Engineer: This site mixes greasy helical side chains with polar loops, so a binder must bury the former while satisfying the hydrogen-bonding groups of the latter. The target is the ribosomal processing cysteine protease Prp from Proteinivoraceae, possibly just one domain of it: MVKVSFKKEKENYVGYEIVGHSGYSQHGEDIVCAAISALAQTTLLGIKKLVTEDLTYDVRSGYLKVTYPKKLTEKQRADVNLLTEAMFLGLREIEKQYEKYLKVSIVSI

The starting binder is an antibody Fv: VH: QVQLQQSGPELVRPGVSVKISCKGSGYFFALSLSHWVKQSHAESLEWIGVIHALFESINYNQKFKDKATMTVDISSSTAYLELARLTSEDSAIYYCARDAPLPAILDYWGQGTLVTVSS VL: DIVMTQTPKFLLVSAGDKVTITCKASQSIDDYLTWYQQKPGQSPKLLIYYASNRYAGVPDRFTGSGYGTDFTFTISTVQAEDLAVYFCQQSYSTRWTFGGGTKVEIK

Computed backbone of the complex, before any changes:
């Protein structure tokens, strides 16, 4: 099972973390992992290129973690929230169809 | 057709450095991970480390941290492994292999690069 | 380091025999276990990932099972083209490690 957790402070996303593997295998291919990986990496790329380069991340085999900077302008905060919400919505639709393979959660801090 | 094409064999003297290349094609190199694996003999595979092409996240096997340096060039879709201060113990076949953050499997491998360190 | 102990080191078998290879981890690795095949003069090829999932194009005669520390790889009916060294590998820890390999020969 892949576990995706989004961290929120009040109404603002502060990062996300992805661990595990789906265990999905259709004809020896894991399309669930491919979809999660594409959404997560696109969100990181979008924030890094379009909003701010001042973020911390670790992207390696079986693990992806992104932490947003504490100091963001009002516009940057809105843009990060929008991009992160889009990722969350996409993953939640995948979770509905692939419940055995993906768990999406929001963790308040 | 995913392919990883490695640079040719190296015959070098002790104490020098060597830089091996691994050119990827048929996949999104920028969003992929490149792994390096050392094979000293038929029964000895050792994981050297992994690098993400675009984000340049790096994880080294601590055994190789002072021996190996991994880099990438996205414009040429090429990963590099540099081995420093070569000794006879560095003589091996070195493989590159492709991965993604998920599912984290080495599904495509390069053909290997033979490095021979002779006195 | 997680030590991967692979047995046997060598098998001499006849075509049609069942081949069984075991891999034991020095600590639990859940199902983070991969099996590779390396034919003479070739690079390793992925056969089984996460203990029991066959990779695309891998024949049904190759199977894997296990969880925790004890893992099994089986060739139900070995064929001449299965002559290779077989490796297990764990991806549970941040430092990946391989088993010592099993050479399978056909008499």

Analyst: Every structure and outcome here is computed rather than measured. Numbering runs sequentially along each chain, and binder residues are marked heavy or light.

Engineer: What does heavy F55L do in CDR-H2?

Analyst: It ranks worse than the start. Phenylalanine lies against target L44, L45, K48, Y57 and V59, whereas leucine loses L45 and K48. The smaller side chain probably covers too little of this largely hydrophobic patch.

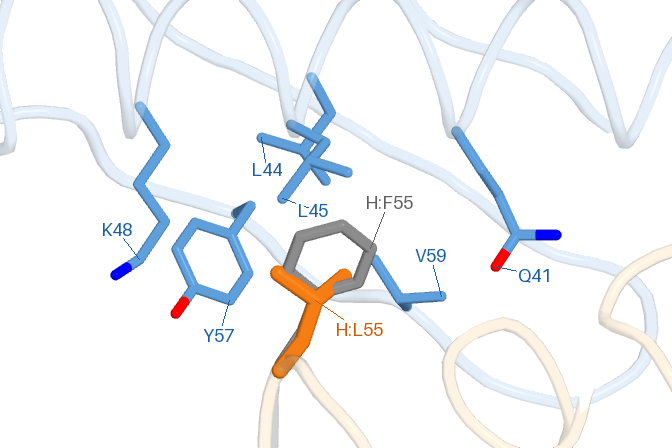
Heavy F55L near target L44, L45, K48, Y57 and V59, with the old side chain gray, the new one orange and target residues blue. Each close-up shows one of several predicted models, with close polar atoms joined by dashes; the text follows the consensus of the predictions, so the two can differ.

Engineer: And heavy N59L, in the same loop?

Analyst: Predicted binding is about the same. Leucine rests against target R60, which asparagine only grazes, but the added contact brings no evident benefit.

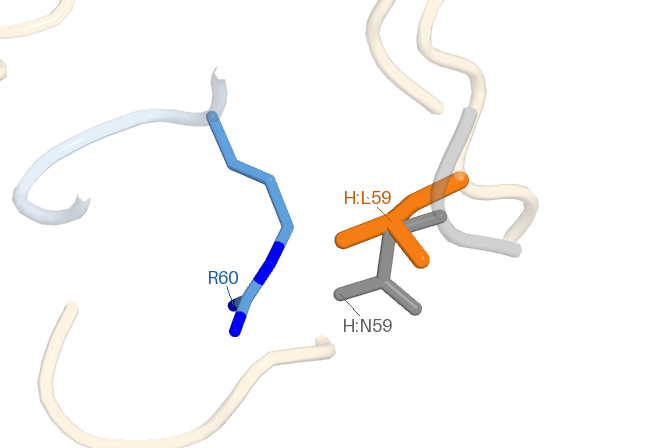
Heavy N59L beside target R60.

Engineer: How about light Y50Q in CDR-L2?

Analyst: It ranks about level, so the start remains the running best. Either side chain meets target H21, suggesting the ring is dispensable. Elsewhere, light Y32 gains a hydrogen bond to H21, while some heavy-chain contacts with target Q41 and V59 disappear.

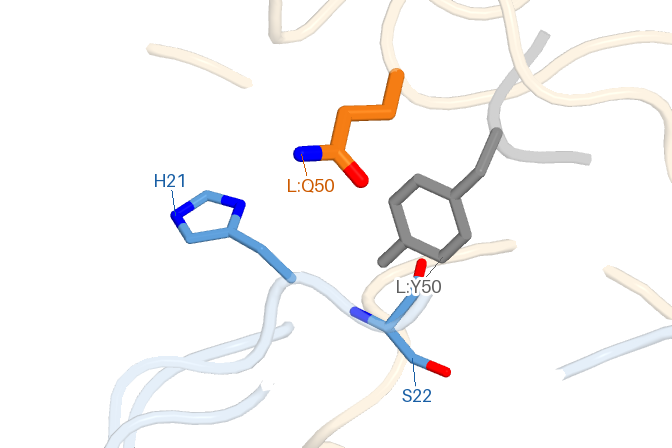
Light Y50Q with target H21 and S22.

Engineer: What comes of heavy L31F in CDR-H1?

Analyst: Predicted binding is stronger, making this the running best. Both residues touch target Q41 and hydrogen-bond to it through their backbone, but phenylalanine also reaches T42 and L45. Its broad ring probably buries more of that helix.

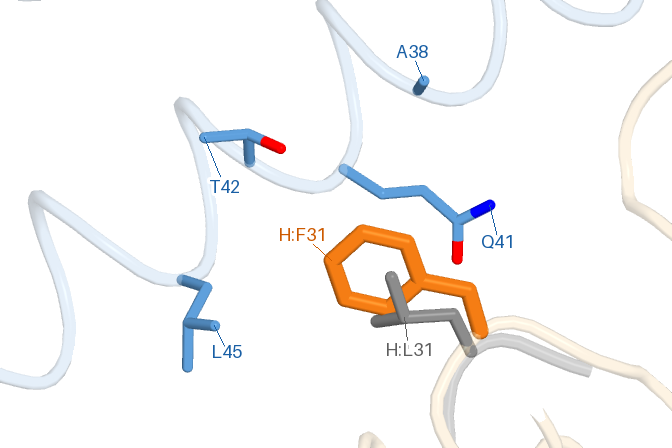
Heavy L31F near target A38, Q41, T42 and L45.

Engineer: How does heavy D99R fare in CDR-H3?

Analyst: It ranks far worse. Aspartate hydrogen-bonds to target S61, and a long, positive arginine may not fit there. The variant cannot be placed reliably on the target, so its contacts are unknown.

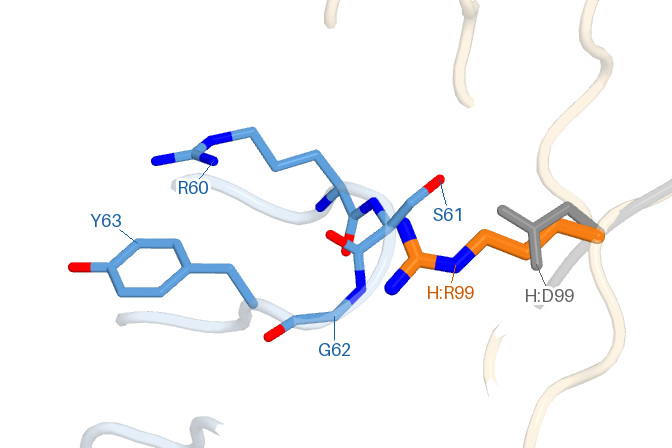
Heavy D99R laid onto the earlier design's pose, near target R60, S61, G62 and Y63.

Engineer: What about heavy L33F in CDR-H1?

Analyst: The ranking hardly moves, and leucine stays. The ring keeps contact with target R60 and S61 and adds V59. Possibly offsetting that, heavy H35 loses its hydrogen bond to S61, and heavy F31 leaves target T42.

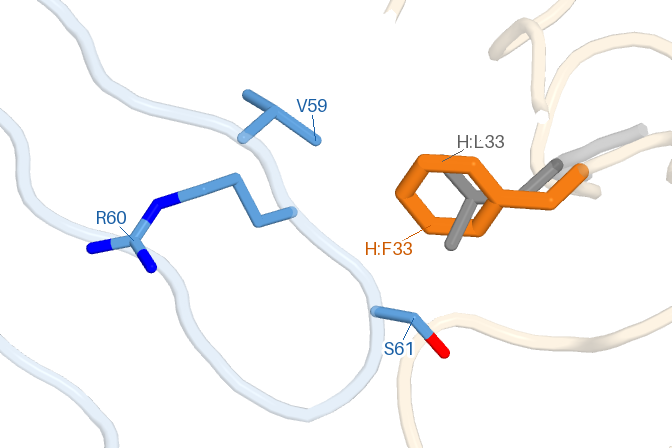
Heavy L33F beside target V59, R60 and S61.

Engineer: And heavy D99N?

Analyst: This is a better predicted binder and becomes the running best. Asparagine preserves the hydrogen bond to target S61 and sits more snugly against it. Nearby, heavy L102 gains contact with target I18 and a backbone hydrogen bond with G62, though light Y32 leaves target H21. A neutral amide may be easier to bury than a charged carboxylate.

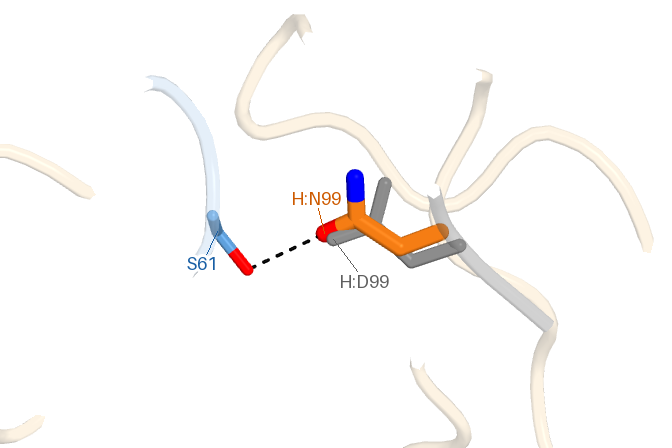
Heavy D99N beside target S61.

Engineer: Where does heavy F31T land?

Analyst: Predicted binding is weaker. Threonine maintains the interactions with target Q41 but falls short of L45, consistent with a need for bulk against this helix.

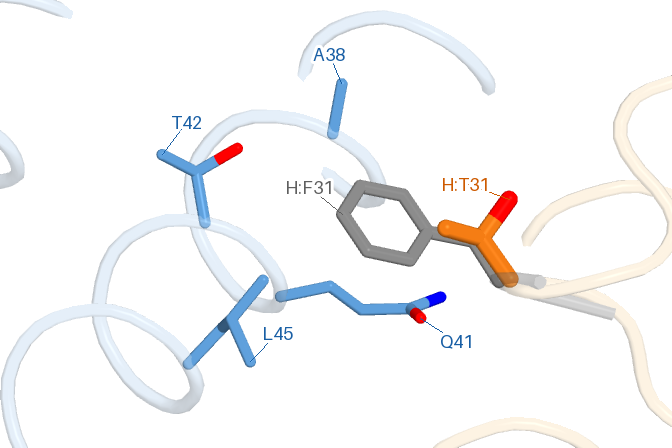
Heavy F31T near target Q41 and L45.

Engineer: What if heavy F31H comes with heavy H52N in CDR-H2?

Analyst: The pair ranks far worse. Heavy H31 holds target Q41 but misses L45. Heavy N52 lacks the original histidine's hydrogen bond to Q41 and only skims target V59. Either loss could matter, and their effects cannot be separated.

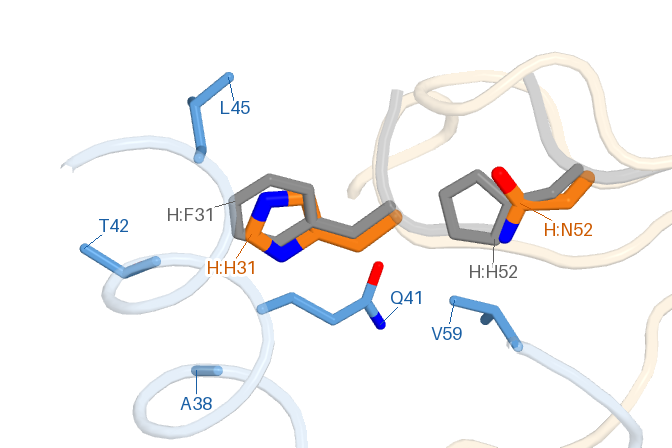
Heavy F31H and H52N with target Q41, L45 and V59.

Engineer: And heavy S57P in CDR-H2 together with heavy N99S?

Analyst: That makes a much poorer predicted binder. Heavy position 57 has little target contact either way. Heavy S99 still hydrogen-bonds to target S61 but fits less closely, and heavy L102 loses target V2 and I18. Proline might strain its loop, or serine might loosen CDR-H3, but neither replacement is isolated.

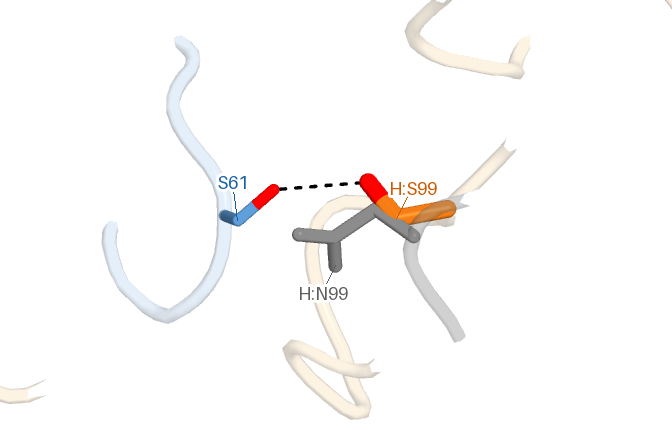
Heavy N99S beside target S61.

Engineer: How about heavy P103S in CDR-H3 with light Y50L?

Analyst: Together they rank better, and both enter the running best. Proline's contact with target C33 gives way to a backbone hydrogen bond from serine to target G62, previously the partner of heavy L102. Heavy P101 now meets C33, and heavy L102 reaches target S37, although heavy F31 loses target L45. Light L50 touches target H21, as tyrosine does. Serine has the backbone NH that proline lacks, which may help, but the credit belongs to the pair.

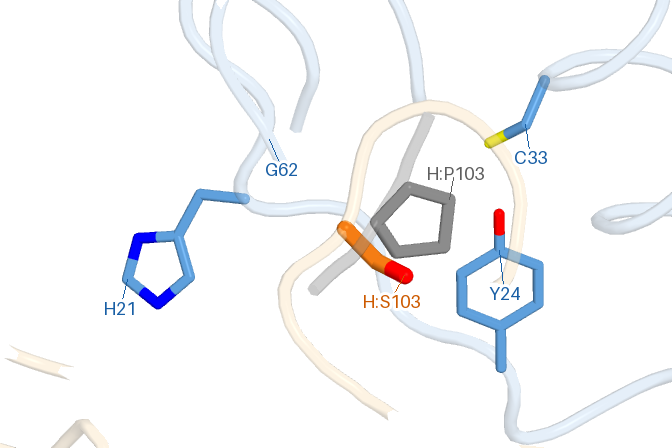
Heavy P103S among target H21, Y24, C33 and G62.

Engineer: What does heavy F31T do on this background?

Analyst: It again ranks worse. Here phenylalanine leans on target A38 and Q41, and threonine retains only Q41, including the backbone hydrogen bond. Reduced helix coverage remains the likely explanation.

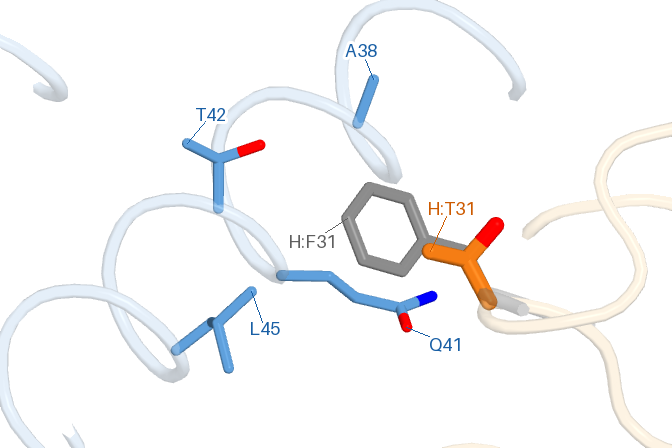
Heavy F31T near target A38 and Q41.

Engineer: And light Y49H, in the framework?

Analyst: Predicted binding is stronger, so this becomes the running best. Tyrosine lies against target G23 and hydrogen-bonds to the Y24 backbone, while histidine merely brushes S22 and G23. However, the backbones of light R54 and A56 gain hydrogen bonds to target S25 and Y24, respectively. The smaller ring may let CDR-L2 settle against this loop.

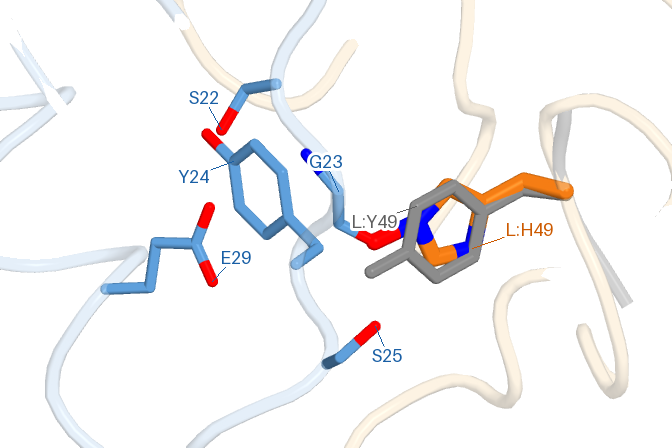
Light Y49H near target S22, G23, Y24 and S25.

Engineer: What happens with heavy L33N?

Analyst: It is a poorer predicted binder. Leucine presses against target R60, while asparagine scarcely reaches R60 or S61. Since phenylalanine is tolerated, nonpolar bulk seems useful here.

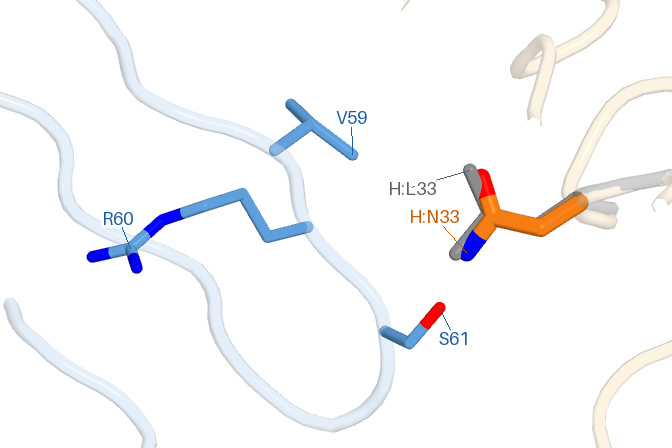
Heavy L33N beside target V59, R60 and S61.

Engineer: And heavy H52W with heavy P101I in CDR-H3?

Analyst: Predicted binding is far weaker. Tryptophan keeps the hydrogen bond to target Q41 and the V59 contact, and spreads onto L44, Y57 and L64. Isoleucine trades proline's contacts with target Y24, C33 and A34 for Q41, V59 and G62. The binder shifts, separating heavy L33 from target R60 and breaking the hydrogen bond from heavy H35 to target S61. The combined bulk may disrupt the fit despite the new contacts.

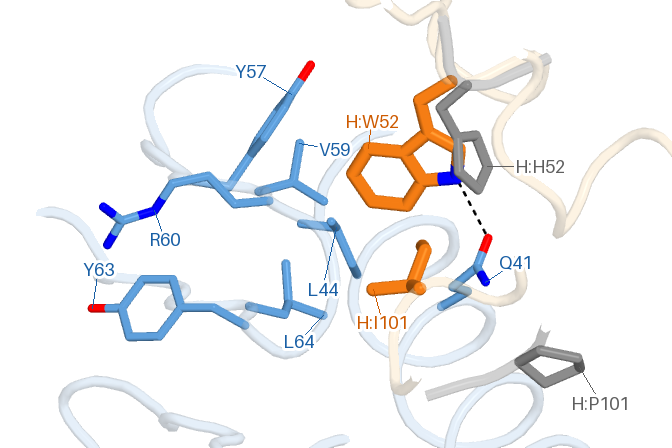
Heavy H52W and P101I, with the old binder laid onto the new pose, near target Q41, L44, Y57, V59 and L64.

Engineer: Which design is best overall?

Analyst: The one carrying heavy L31F, D99N and P103S with light Y49H and Y50L. It ranks far better than the start, with a confidently predicted interface: VH: QVQLQQSGPELVRPGVSVKISCKGSGYFFAFSLSHWVKQSHAESLEWIGVIHALFESINYNQKFKDKATMTVDISSSTAYLELARLTSEDSAIYYCARNAPLSAILDYWGQGTLVTVSS VL: DIVMTQTPKFLLVSAGDKVTITCKASQSIDDYLTWYQQKPGQSPKLLIHLASNRYAGVPDRFTGSGYGTDFTFTISTVQAEDLAVYFCQQSYSTRWTFGGGTKVEIK

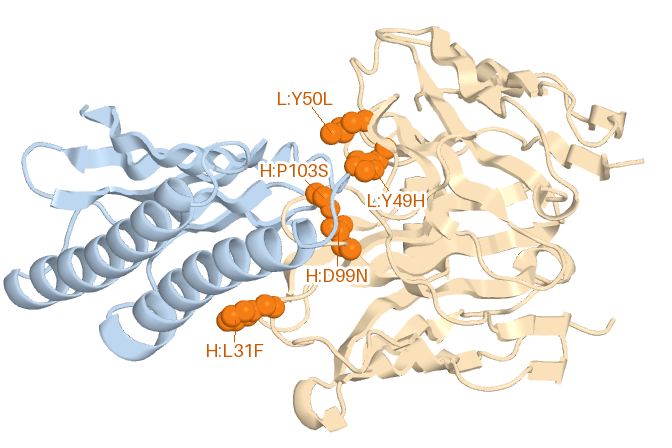
The final complex, with the target pale blue, the binder pale orange and side chains that differ from the start as orange spheres.

Engineer: So what does this target want from a binder?

Analyst: The predictions favor phenylalanines at heavy 31 and 55 against the target helix around Q41 and L45, nonpolar bulk at heavy 33 beside target R60, and a neutral amide at heavy 99 for target S61. In the modelled interface, heavy H35 and H52 hydrogen-bond to S61 and Q41, respectively, while heavy L102 nestles among target V2, I18, C33 and I36.

They also favor heavy S103 and light L50 as a pair, facing target G62 and H21, and histidine at light 49, with CDR-L2 backbone bonds to target Y24 and S25. They argue against shrinking the phenylalanines, placing asparagine at heavy 33 or arginine at heavy 99, and enlarging heavy 52 and 101 together.